# Editing a minibinder against a bacterial DUF2442 protein

The starting design was a 70-residue minibinder against a bacterial DUF2442 domain-containing protein.

Target sequence: MILDEQIISVEKVNHIGDFKLELEFNDKTCQVVDFYPFLSSSLNPLIRKYLSPEEFSKFEIDEGDLEWNDYDLCFPIADLYENKIVH

Starting design: GPPSASDYEAAFANYRDAQKLLKKFGVKSERAEEILLEIVEAVRENSVKGARQALDELRRYLRDDLGVLR

The binder's first helix supplied most of the interface. Its Tyr8, Phe12 and Tyr15 covered a largely nonpolar patch formed by target Phe38, Cys74, Phe75, Pro76 and Val86, while its Glu9 hydrogen-bonded to target Ser42. Further along, binder Arg16 and Gln19 lay against target Cys74, and binder Lys20, Lys23 and Lys28 formed salt bridges with a cluster of acidic residues. From the second helix, Val40 rested on target Pro76 and Arg44 paired with target Asp79 and Glu82.

All structures and binding outcomes described here were computed, not measured.

Round 1. R44E gave a large predicted loss against the starting design. Binder Arg44 had formed salt bridges with target Asp79 and Glu82, and with glutamate there the binder could not be placed reliably. Bringing a negative charge up to two carboxylates probably turned attraction into repulsion.

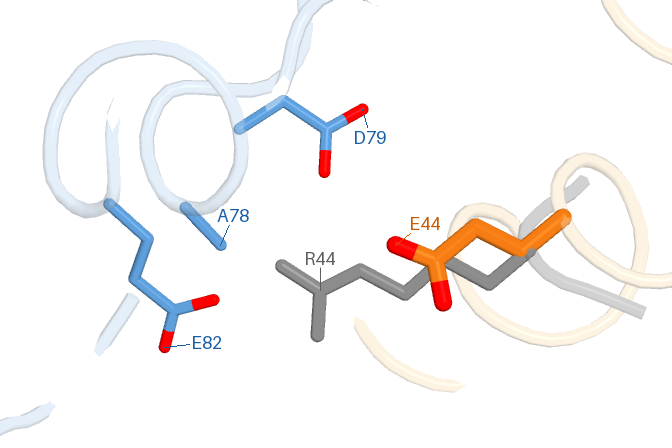
R44E beside target Ala78, Asp79 and Glu82, with the old side chain in gray, the new one in orange and target residues in blue. These views use one predicted model apiece and draw its polar contacts as dashes; the description keeps to bonds found in a majority of the models.

Round 2. N46R ranked better and became the best design so far. Asn46, in a binder loop, had no steady partner, whereas the longer arginine just grazed target His87. Binder Tyr8 also gained contact with that histidine, and binder Lys23 hydrogen-bonded to the backbone of target Asp62, although some packing on target Phe38 and Asp72 was lost. The benefit may therefore have been partly indirect.

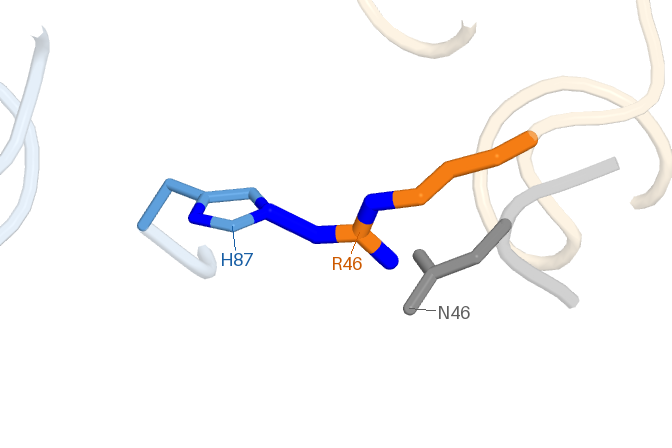
N46R with target His87.

Round 3. The Y15I/L37F variant was predicted to bind far more weakly and was dropped. Binder Tyr15 had rested on target Cys74 and Pro76, while Leu37, in the second helix, had made no lasting target contact. No dependable pose emerged. Losing the aromatic ring was a plausible cause, but this round could not separate the two edits.

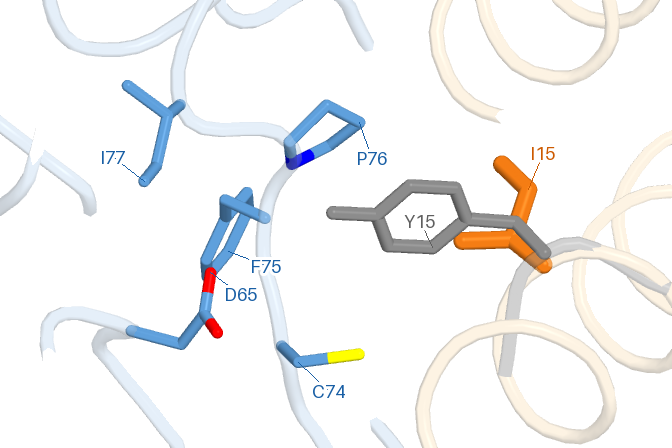
Y15I, laid onto the earlier design's pose, near target Cys74, Phe75 and Pro76.

Round 4. R44N ranked far worse than the best design so far, and its position on the target was uncertain. Asparagine is short and neutral, so it could not reproduce the salt bridges to target Asp79 and Glu82. This suggested that losing the arginine was costly even without added repulsion.

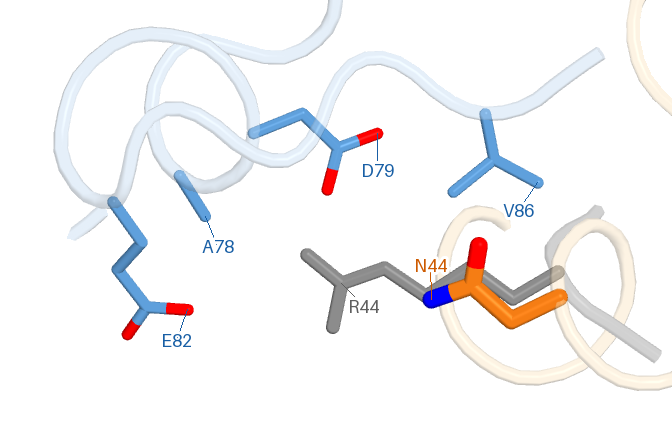
R44N with target Ala78, Asp79, Glu82 and Val86.

Round 5. The predicted effect of E9L was strongly negative. In the best design so far, binder Glu9 lay against target Asn44 and hydrogen-bonded to it. A leucine side chain cannot make such a bond, which may be why the variant found no convincing pose.

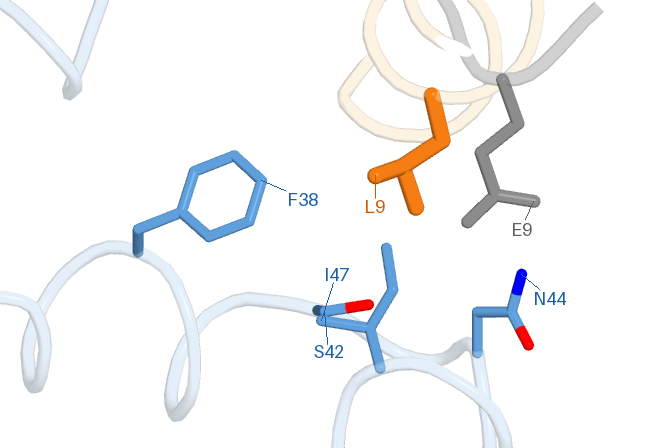
E9L among target Phe38, Ser42, Asn44 and Ile47.

Round 6. With Q19N, the design was expected to be a much weaker binder. Binder Asn19 still touched target Tyr71 but lacked glutamine's hydrogen bond to target Asp65. Nearby, binder Lys23 lost its links to target Asp62 and Asp65. Asparagine carries the same amide on a chain one carbon shorter, so insufficient reach was a likely cause.

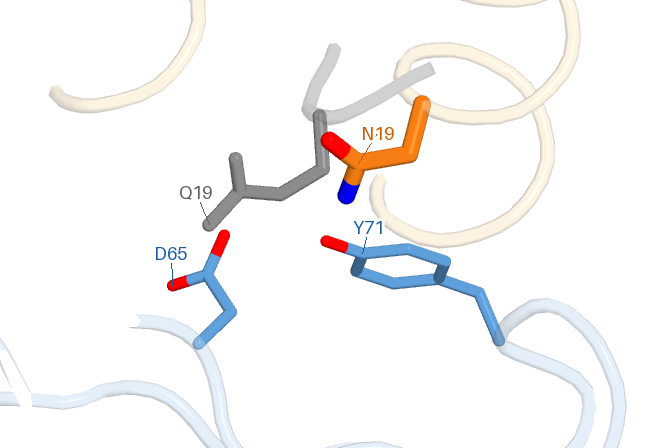
Q19N with target Asp65 and Tyr71.

Round 7. F12L/R46H brought a large predicted gain, and both edits were carried forward. Binder Phe12 had been touching target Cys74 and Pro76, whereas leucine settled against Phe38, Phe75 and Pro76. Binder His46 leaned on target Val86, replacing arginine's glancing contact with His87. Binder Tyr8 also gained a hydrogen bond to target Asp79. The smaller side chains may have let the binder sit more snugly on the nonpolar patch, though neither edit could be credited from this round alone.

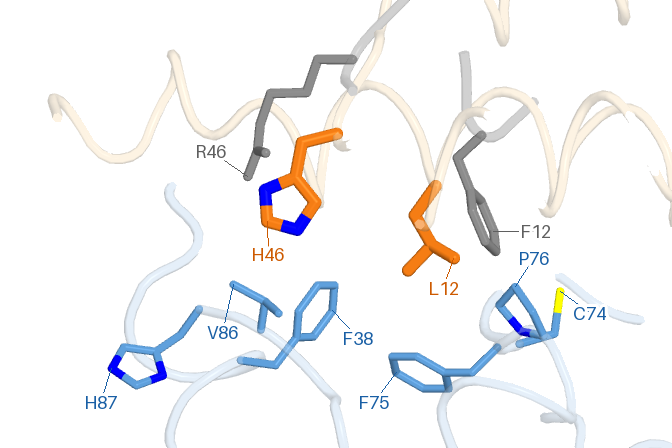
F12L/R46H with target Phe38, Cys74, Phe75, Pro76, Val86 and His87.

Round 8. K28M ranked far worse than the new best design so far. Lys28, in a binder loop, had formed a salt bridge with target Glu63. Methionine, similar in length but uncharged, found no steady partner, and the binder shifted. The charge pair probably helped pin down this end of the interface.

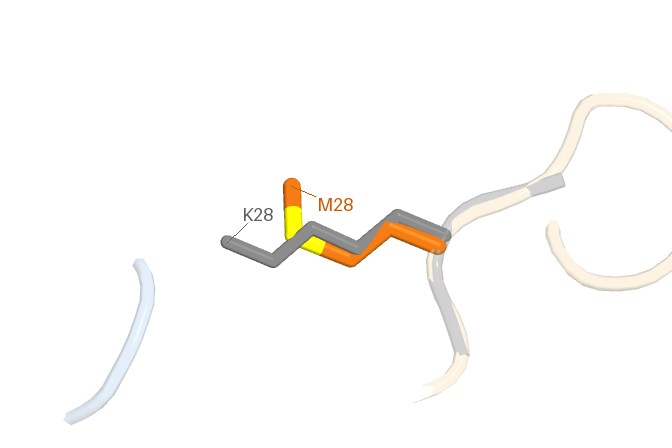
K28M, with the old binder laid onto the new pose and no target residue close enough to draw.

Round 9. Y15I, now on its own, produced a large predicted loss. Binder Tyr15 had spanned target Cys74, Phe75 and Pro76, and the variant had no well-defined pose. Compact, branched isoleucine presumably could not cover the same surface as a broad ring. This edit could thus have been enough to account for round 3.

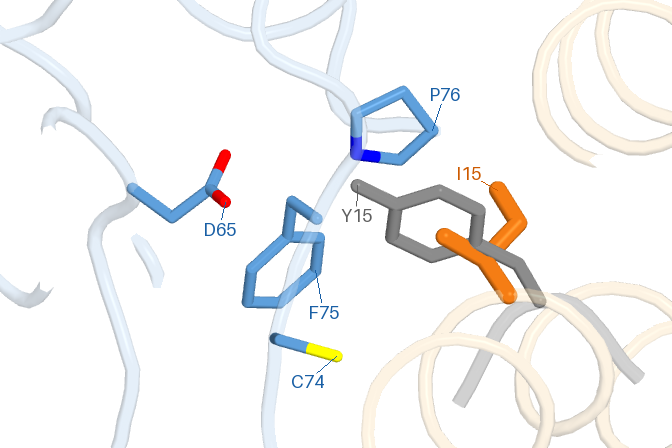
Y15I, laid onto the earlier design's pose, with target Asp65, Cys74, Phe75 and Pro76.

Round 10. The R44P variant was predicted to bind much more weakly. Binder Arg44 had by now been pairing only with target Glu82, yet replacing it again left the pose unresolved. Proline removed the charge and, lacking a backbone amide hydrogen, may also have disturbed the second helix.

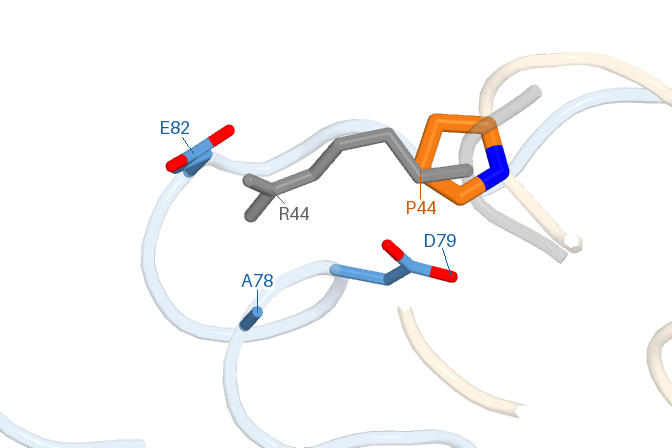
R44P, laid onto the earlier design's pose, near target Ala78, Asp79 and Glu82.

Round 11. Q19M had a positive predicted effect and joined the best design so far. Methionine kept glutamine's packing against target Tyr71 and Cys74 while giving up the hydrogen bond to target Asp65, and binder Arg16 lost contact with target Tyr71. Read alongside round 6, this suggested that length and nonpolar packing mattered more here than the hydrogen bond.

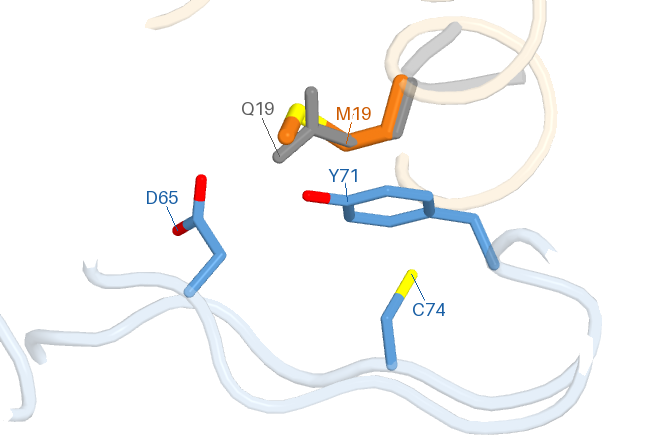
Q19M with target Asp65, Tyr71 and Cys74.

Round 12. E9L, repeated on the updated design, again ranked far worse. Binder Glu9 had been touching target Phe38 and Ile47 and hydrogen-bonding to Ser42. Leucine lay against target Phe38 and Ser42 but lost both the bond and the Ile47 contact. Nonpolar bulk apparently could not replace a polar tip at this edge of the patch.

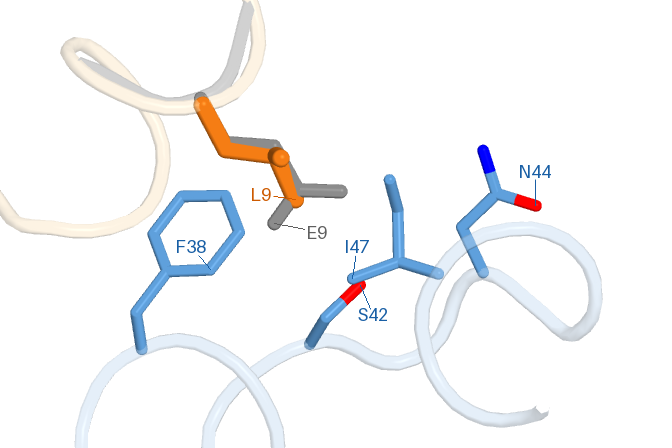
E9L with target Phe38, Ser42, Asn44 and Ile47.

Round 13. E9N was a predicted loss, though a milder one. Binder Asn9 kept only the contact with target Phe38. Binder Arg16 also changed partners, and binder Lys20 lost its hydrogen bond to the backbone of target Asp70. Asparagine preserved polarity but lacked glutamate's charge and was probably too short to reach target Ser42.

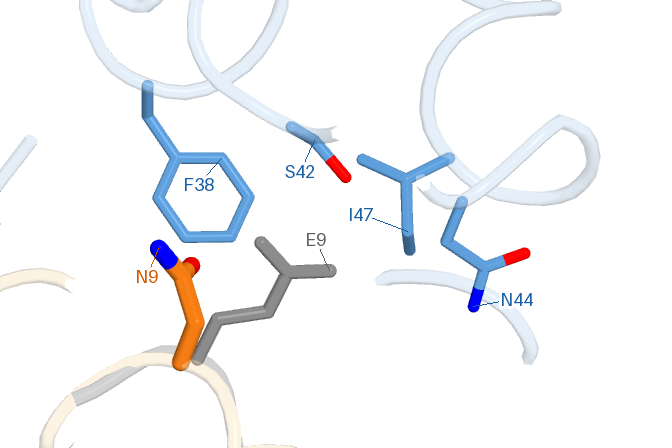
E9N with target Phe38, Ser42, Asn44 and Ile47.

Round 14. S6A/H46R left the ranking essentially unchanged and was not kept. Neither serine nor alanine at binder position 6 made steady target contact. Binder Arg46 exchanged histidine's packing on target Val86 for hydrogen bonds to the backbone of target Lys84 and His87. Unless the edits offset each other, this was a roughly even trade, hinting that F12L contributed more in round 7.

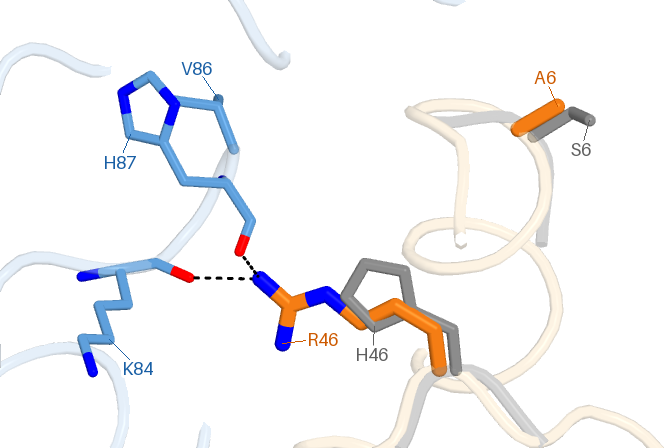
S6A/H46R with target Lys84, Val86 and His87.

Round 15. R44S was expected to make a far weaker binder. Serine has neither the length nor the charge to replace the salt bridge to target Glu82, and no reliable pose was found. Acidic, amide, cyclic and small polar replacements had all fared alike, pointing to a need for a long, positive side chain.

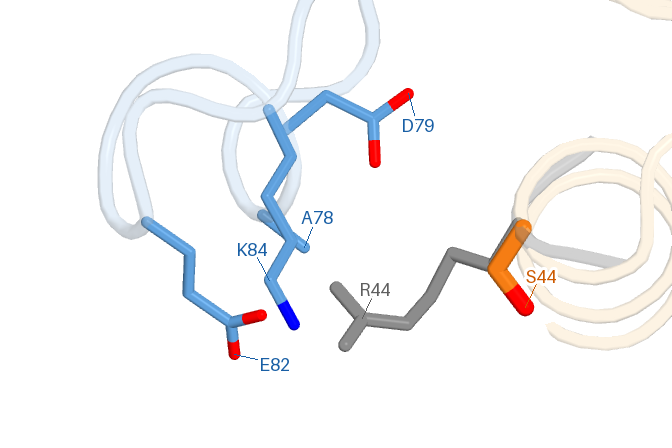
R44S, laid onto the earlier design's pose, with target Ala78, Asp79, Glu82 and Lys84.

Round 16. Y8I led to a large predicted loss. Binder Tyr8 had nestled against target Phe38, Asp79 and Val86, with a hydrogen bond to Asp79. Isoleucine held none of these contacts, the binder moved, and its Met19 came away from target Cys74. Tyrosine's ring and hydroxyl seemed well matched to this mixed nonpolar and acidic site.

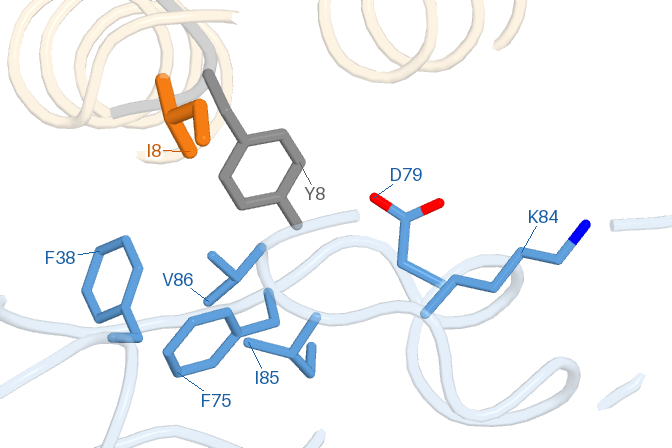
Y8I with target Phe38, Phe75, Asp79 and Val86.

The best design overall came from round 11. It differed from the start by F12L/Q19M/N46H, had a confidently modelled interface and was predicted to bind much more tightly.

Final design: GPPSASDYEAALANYRDAMKLLKKFGVKSERAEEILLEIVEAVREHSVKGARQALDELRRYLRDDLGVLR

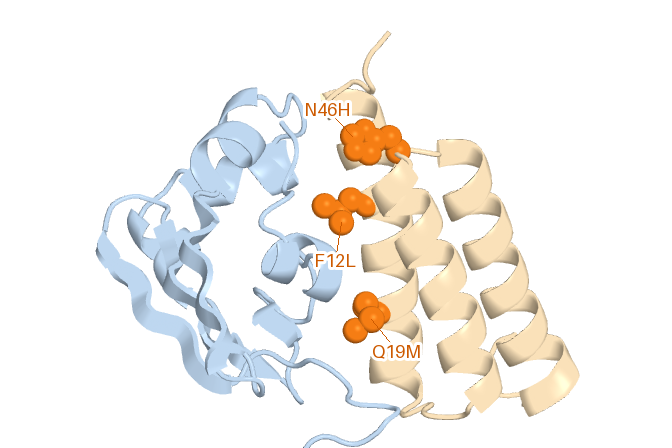
The final complex, with the target in pale blue, the binder in pale orange and the side chains changed from the start as orange spheres.

Against this target, the predictions favored a nonpolar centre flanked by positive charges. In the centre, they favored binder tyrosines at positions 8 and 15, with leucine at 12 against target Phe38, Phe75 and Pro76. Binder position 19 did best with a long, flexible methionine against target Tyr71 and Cys74, and position 9 with a glutamate able to reach target Ser42. On the flanks, binder Lys28 and Arg44 paired with target Glu63 and Glu82, respectively, while binder position 46 appeared to accept either histidine or arginine. The predictions argued against removing the charge at 28 or 44, trading either tyrosine for isoleucine, shortening the side chain at 9 or 19, or putting a nonpolar leucine at 9.